Substitutions in a nanobody against a MoaD/ThiS family protein

The target is a MoaD/ThiS family protein from Leptospirillum ferrooxidans.

Target sequence: MSESEDQSPEATRSVTEEGTAPHHRVPTPIRVFNAQTGEHIEVPFQKRVSTLLLKLGLDSETVLVIQKDSLLLPGDSIDPQYEVEIRPVISGGSGS

Starting nanobody, numbered sequentially along the chain: QVQLVESGGGLVQAGGSLRLSCAASGSISSIILTGWYRQAPGKQRDFLAVISSRGRAKYADSVKGRFTISRDNAKNTAYLQMNSLKVEDTAVYYCAADVPSEERYDYWGQGTQVTVSS

Every structure and binding outcome described here comes from computational prediction, not from measurement.

The first mutant has lysine in place of the binder's Ile32, in CDR1, and tryptophan in place of Arg104, in CDR3. Ile32 rests against target Asp69, while Arg104 forms a salt bridge with target Glu85 and lies near the like charge of target Arg87. The mutant is predicted to bind worse than the starting design, which remains the incumbent. No reliable pose emerges. Losing the salt bridge is a plausible cost, but the two substitutions cannot be separated.

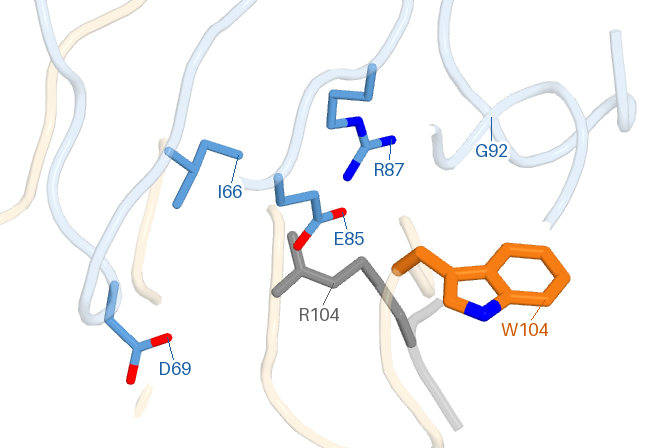
Tryptophan in place of Arg104, with the old side chain gray, the new one orange, and target residues including Glu85 and Arg87 blue. The close-ups each come from a single predicted structure, whose polar contacts are dashed; the description keeps to bonds found in a majority of the models.

Next come aspartate in place of Val50 and serine in place of Tyr59, both in CDR2. Val50 grazes target Leu64 and Leu71, and Tyr59 grazes target Glu61. Predicted affinity is lower, and the binder cannot be placed with confidence. A carboxylate beside two leucines would give up water without gaining a partner, which may explain the loss, though the missing aromatic ring could also matter.

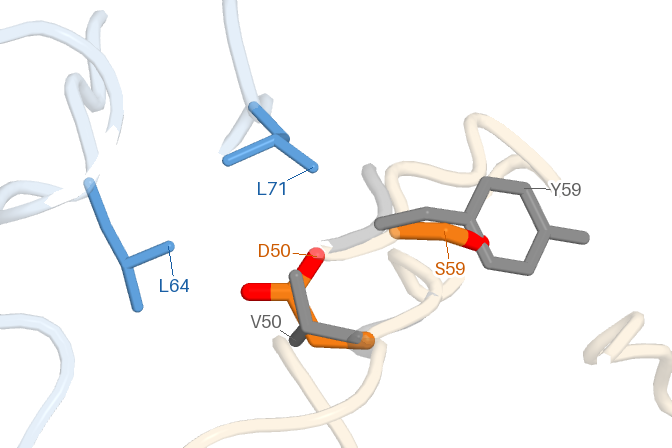
Aspartate in place of Val50 and serine in place of Tyr59, with target Leu64 and Leu71.

Another CDR2 mutant carries glutamate in place of Ala57 and asparagine in place of Lys58. Ala57 lightly touches target Leu71 and Leu73. Lys58 lies along target Leu64 and Leu73 and hydrogen-bonds to the backbone of target Ser60. The pair is predicted to destabilize the complex. The new contacts are uncertain, but asparagine is probably too short to do both jobs of the lysine, and glutamate brings charge to a hydrophobic patch.

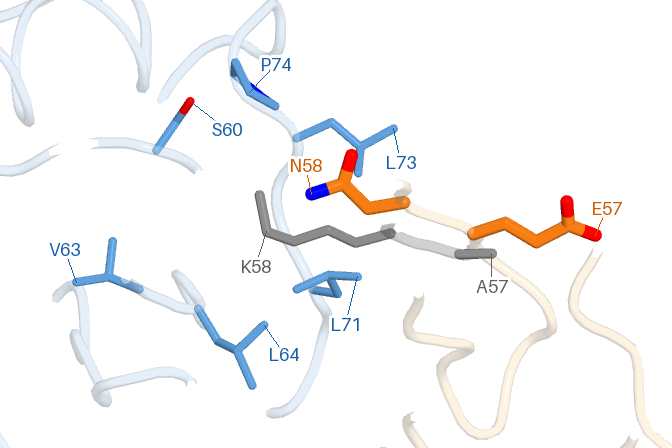
Glutamate in place of Ala57 and asparagine in place of Lys58, with target Ser60, Leu64, Leu71 and Leu73.

Proline in place of Glu102 changes a CDR3 residue that has no lasting contact with the target. Predicted affinity is about the same, so the incumbent stays. The proline settles against target Phe33, a contact that apparently adds little.

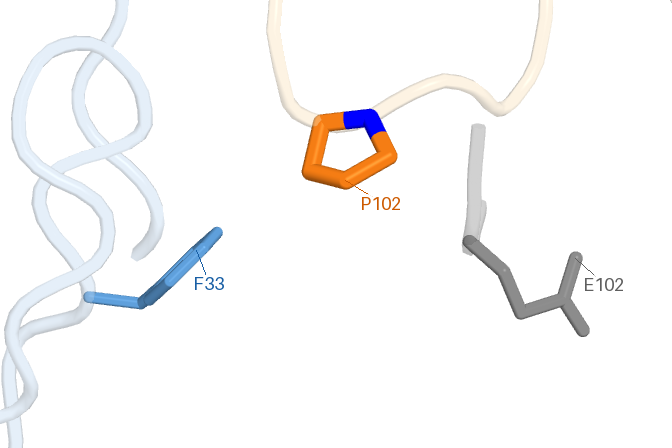
Proline in place of Glu102, with target Phe33.

The binder next receives asparagine in place of Leu33, which leans on target Ile66, and histidine in place of Arg104, the salt-bridge partner of target Glu85. This mutant is predicted to bind worse. It has no dependable pose, so the reason is a guess: asparagine is a poor match for isoleucine, and the shorter, mostly neutral histidine is unlikely to keep the ion pair.

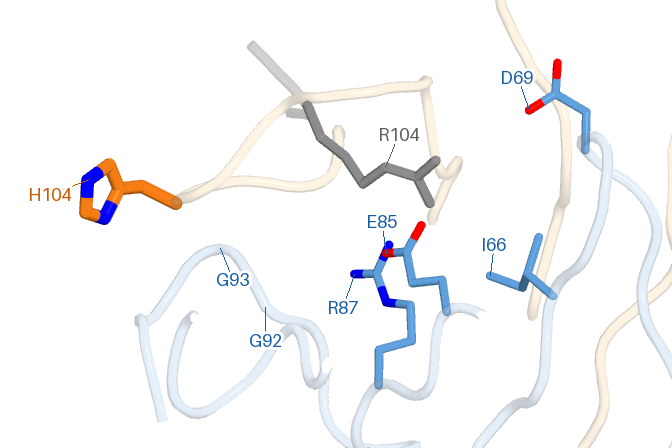
Histidine in place of Arg104, with target residues including Glu85 and Arg87.

Glutamate in place of Ser52 lengthens a CDR2 side chain that only just reaches target Leu71. The predicted stability of the complex is essentially unchanged, and the substitution is not kept. Glu52 lies against that leucine and hydrogen-bonds to its backbone. The cost of pulling a charged group partly out of water may cancel the benefit.

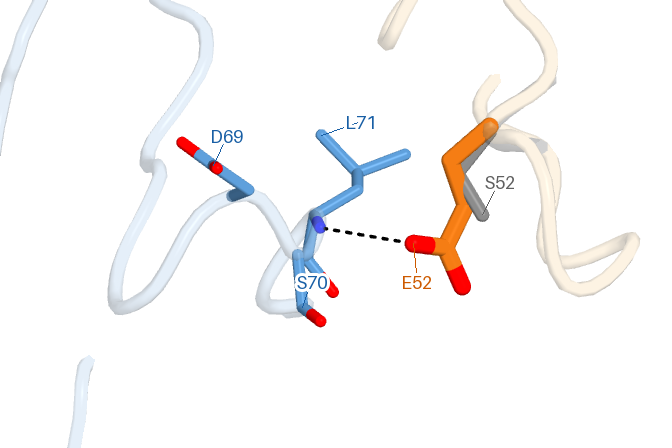
Glutamate in place of Ser52, with target Asp69, Ser70 and Leu71.

The following mutant combines leucine in place of the binder's Ile32 with isoleucine in place of its Asp106. Ile32 touches target Asp69. Asp106, in CDR3, forms a salt bridge with target Arg87, contacts and hydrogen-bonds to target Ser91, and bonds to the backbone of target Gly92 and Gly93. The mutant is predicted to bind about as well as the incumbent and is set aside. Leu32 reaches target Ile66 as well as Asp69, whereas Ile106 holds no persistent contact. A gain at one position may be masking a loss at the other.

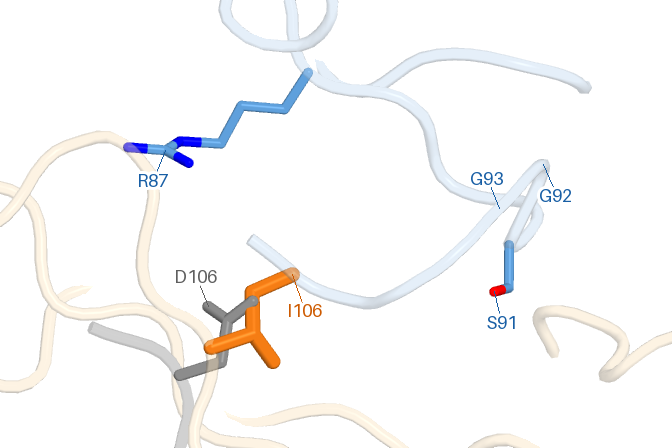
Isoleucine in place of Asp106, with target Arg87, Ser91, Gly92 and Gly93.

Valine in place of Ala57 enlarges a binder residue at the edge of target Leu71 and Leu73. Predicted affinity stays level, and the incumbent stands. Valine brushes the same leucines just as lightly, so its extra carbons seem to bury little more surface.

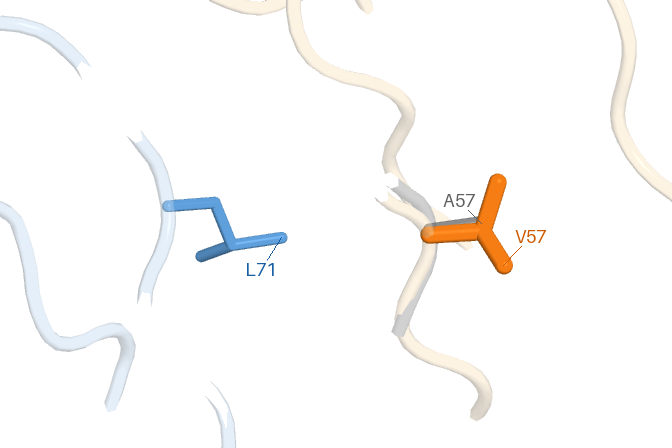
Valine in place of Ala57, with target Leu71.

In CDR1, asparagine goes in place of Ile32 and serine in place of Leu33, the residues that meet target Asp69 and Ile66, respectively. Predicted affinity is far lower. No trustworthy pose is found. The likely reading is that this loop needs hydrophobic bulk at one or both positions, which small polar residues cannot supply.

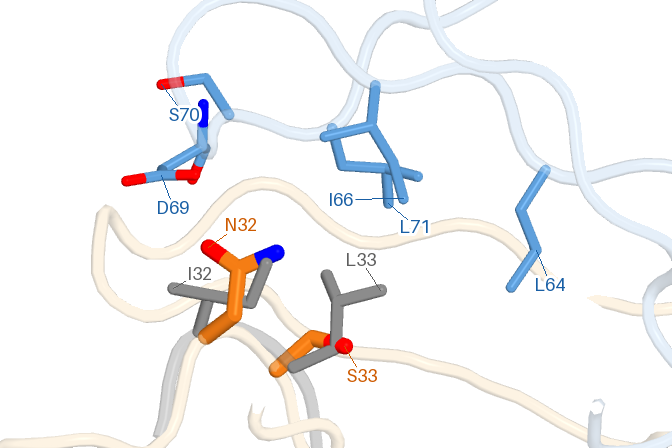
Asparagine in place of Ile32 and serine in place of Leu33, with target residues including Ile66 and Asp69.

A triple mutant of the binder has histidine in place of Arg54, lysine in place of Pro100 and tyrosine in place of Arg104. Arg54 skims target Lys68 and Ser70, Pro100 has no regular partner, and Arg104 pairs with target Glu85. Together they are predicted neither to stabilize nor to destabilize the complex, and none is kept. His54 sits against target Ser70 and Lys100 against target Asp69, while Tyr104 hardly reaches target Glu85. The salt bridge can thus be lost without a net predicted penalty, perhaps because the new contacts compensate.

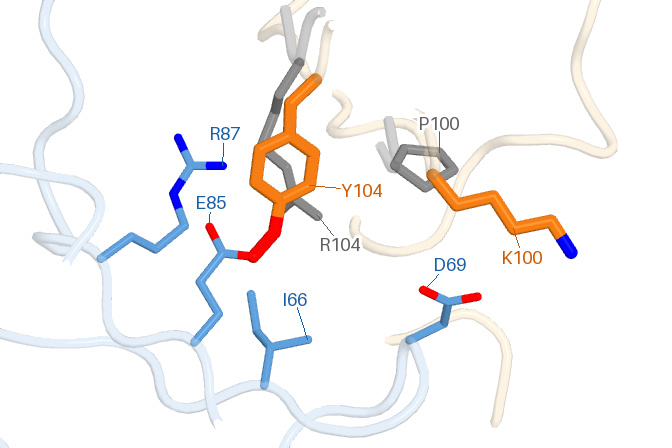
Tyrosine in place of Arg104 and lysine in place of Pro100, with target Ile66, Asp69, Glu85 and Arg87.

Leucine in place of the binder's Lys58 comes with histidine in place of its Pro100. The lysine spans target Leu64 and Leu73 and bonds to the backbone of target Ser60, while the proline makes no consistent contact. There is no clear change in predicted affinity, and the incumbent holds. Leu58 retains only the contact with target Leu73, and His100 meets and hydrogen-bonds to target Asp69. This may again be an even trade.

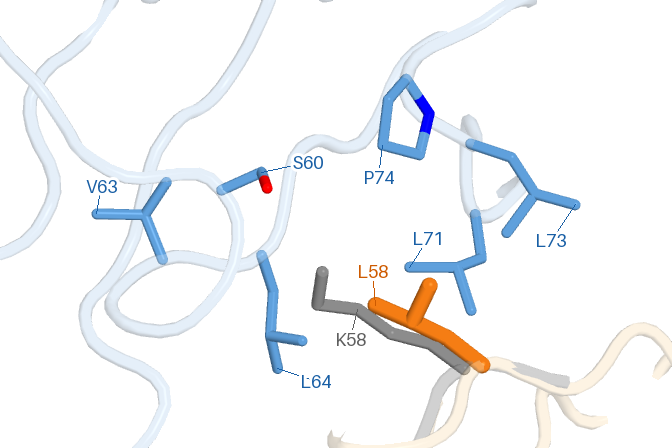
Leucine in place of Lys58, with target residues including Ser60, Leu64 and Leu73.

The next mutant puts glutamate in place of the binder's Ile32, beside target Asp69, and glycine in place of Arg56, a CDR2 residue that covers target Leu73 and forms a salt bridge with target Asp76. It is predicted to bind far worse. Its pose is unresolved, but both substitutions are suspect. Glutamate would face a like charge, and glycine removes the side chain that provides both packing and an ion pair.

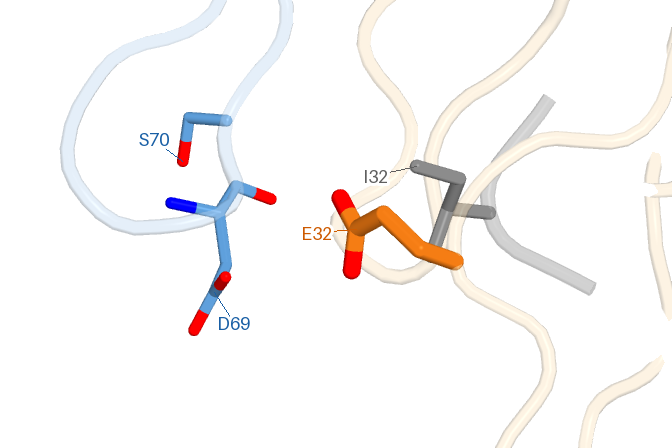
Glutamate in place of Ile32, with target Asp69 and Ser70.

Two earlier binder substitutions now appear together: leucine in place of Ile32, the neighbor of target Asp69, and proline in place of Glu102, which has no stable contact. The combination is predicted to stabilize the complex and becomes the incumbent. Leu32 again adds target Ile66 to its contact with Asp69, while Pro102 this time has no lasting partner. Since proline alone makes little difference, leucine's different branching probably contributes by reaching the hydrophobic side chain. Leucine is not tested alone, however, and the proline may help by stiffening CDR3.

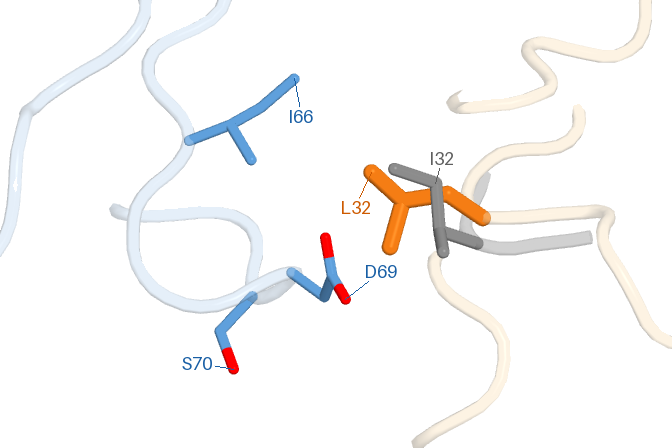
Leucine in place of Ile32, with target Ile66, Asp69 and Ser70.

On this background, leucine goes in place of Asp98, a CDR3 residue salt-bridged to target Arg87. Predicted affinity is higher, and the substitution is carried forward. Leu98 lies against the same arginine. An arginine offers an aliphatic stem and a flat face as well as a charge, and the binder's Asp106 already supplies a counter-charge. Nonpolar cover may therefore be worth more here than another carboxylate that must shed water.

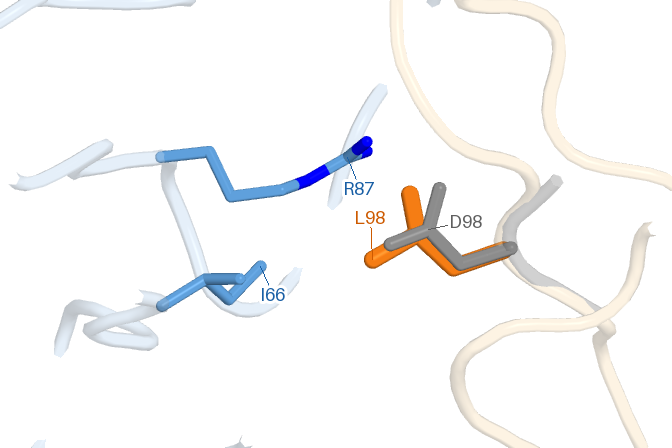
Leucine in place of Asp98, with target Ile66 and Arg87.

Glutamate in place of Lys58 reverses the charge of the binder residue that contacts target Leu64 and Leu73 and the backbone of target Ser60. This is predicted to destabilize the complex severely, and the incumbent is retained. No credible pose remains. Glutamate cannot donate a hydrogen bond to a backbone carbonyl as lysine can, and it may also be repelled by a target surface that includes Glu61 and Asp76.

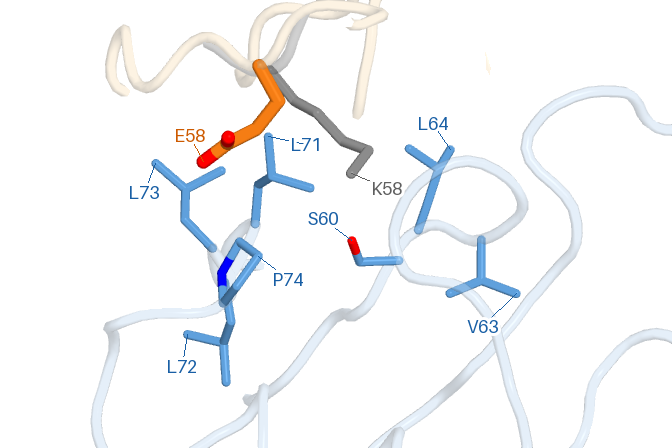
Glutamate in place of Lys58, with target residues including Ser60, Leu64 and Leu73.

The binder then takes threonine in place of Ile28, glutamine in place of Arg54 and histidine in place of Tyr59. In the incumbent, Ile28 and Arg54 make no sustained contact, and Tyr59 brushes target Glu61. The mutant is predicted to bind better and takes over as the incumbent. Thr28 still has no partner, Gln54 grazes target Asp69 and Ser70, and His59 touches target Glu61 only faintly. These contacts do not explain the gain, and no single substitution can be credited.

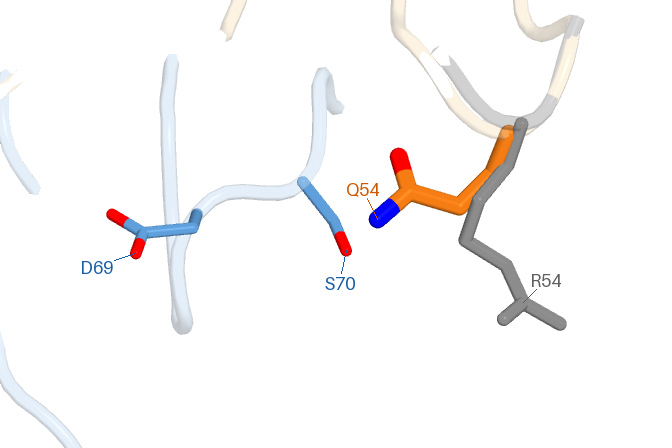
Glutamine in place of Arg54, with target Asp69 and Ser70.

Methionine in place of Lys58 gives the binder an uncharged chain of similar length. The lysine at this point contacts target Leu64 and hydrogen-bonds to the backbone of target Ser60. Predicted affinity is lower, so lysine stays. Met58 makes only glancing contact with target Ser60, Val63, Leu64, Leu73 and Val89, and the hydrogen bond is gone. This suggests that the position needs the amino group as well as the length.

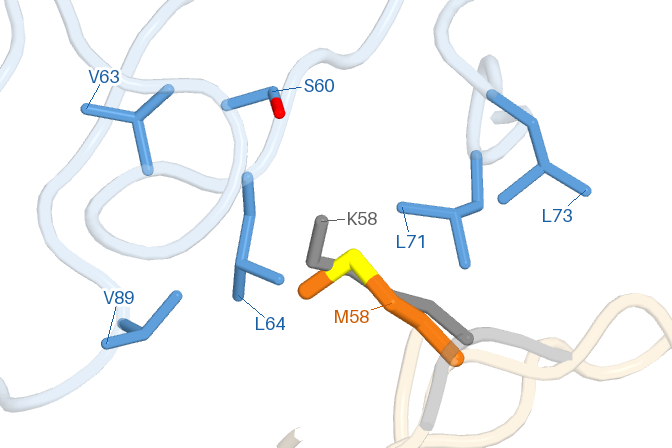
Methionine in place of Lys58, with target residues including Ser60, Val63, Leu64, Leu73 and Val89.

The best design overall is the last incumbent, which carries Thr28, Leu32, Gln54, His59, Leu98 and Pro102. It is predicted to bind far better than the starting nanobody, with moderate confidence in the modelled interface.

Final sequence: QVQLVESGGGLVQAGGSLRLSCAASGSTSSILLTGWYRQAPGKQRDFLAVISSQGRAKHADSVKGRFTISRDNAKNTAYLQMNSLKVEDTAVYYCAALVPSPERYDYWGQGTQVTVSS

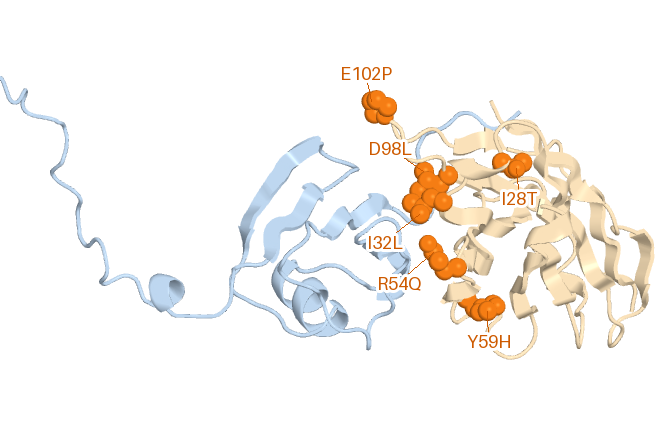
The whole final complex, with the target pale blue, the binder pale orange and the side chains that differ from the start as orange spheres.

Against this target, the predictions favor nonpolar packing combined with a few well-placed charges. In the binder, leucine suits position 32, where it reaches target Ile66 and Asp69, and position 98, where it covers target Arg87. Position 58 favors lysine, bonded to the backbone of target Ser60. Methionine and especially glutamate lower predicted affinity there, and leucine breaks even in a mutant that also gains a contact elsewhere.

The modelled interface also keeps salt bridges from binder Arg56 to target Asp76, binder Arg104 to target Glu85, and binder Asp106 to target Arg87. None is tested alone, and the latter two can each be lost in some combinations at no net predicted cost. In the binder's framework, the aromatic Tyr37 and Phe47 engage target Val89 and Ile90, and Asp61 makes a backbone hydrogen bond to target Glu61 despite their like charges. These framework positions are never varied, so their preferences are unknown.

The predictions argue most directly against an acid at binder position 58. With less certainty, because the substitutions come in pairs, they also disfavor polar or charged residues at binder positions 32 and 33, acids at 50 and 57 beside the target's leucines, and removal of the side chain at 56. A new contact alone does not reliably raise predicted affinity, so each should be weighed against the contacts and solvation it displaces.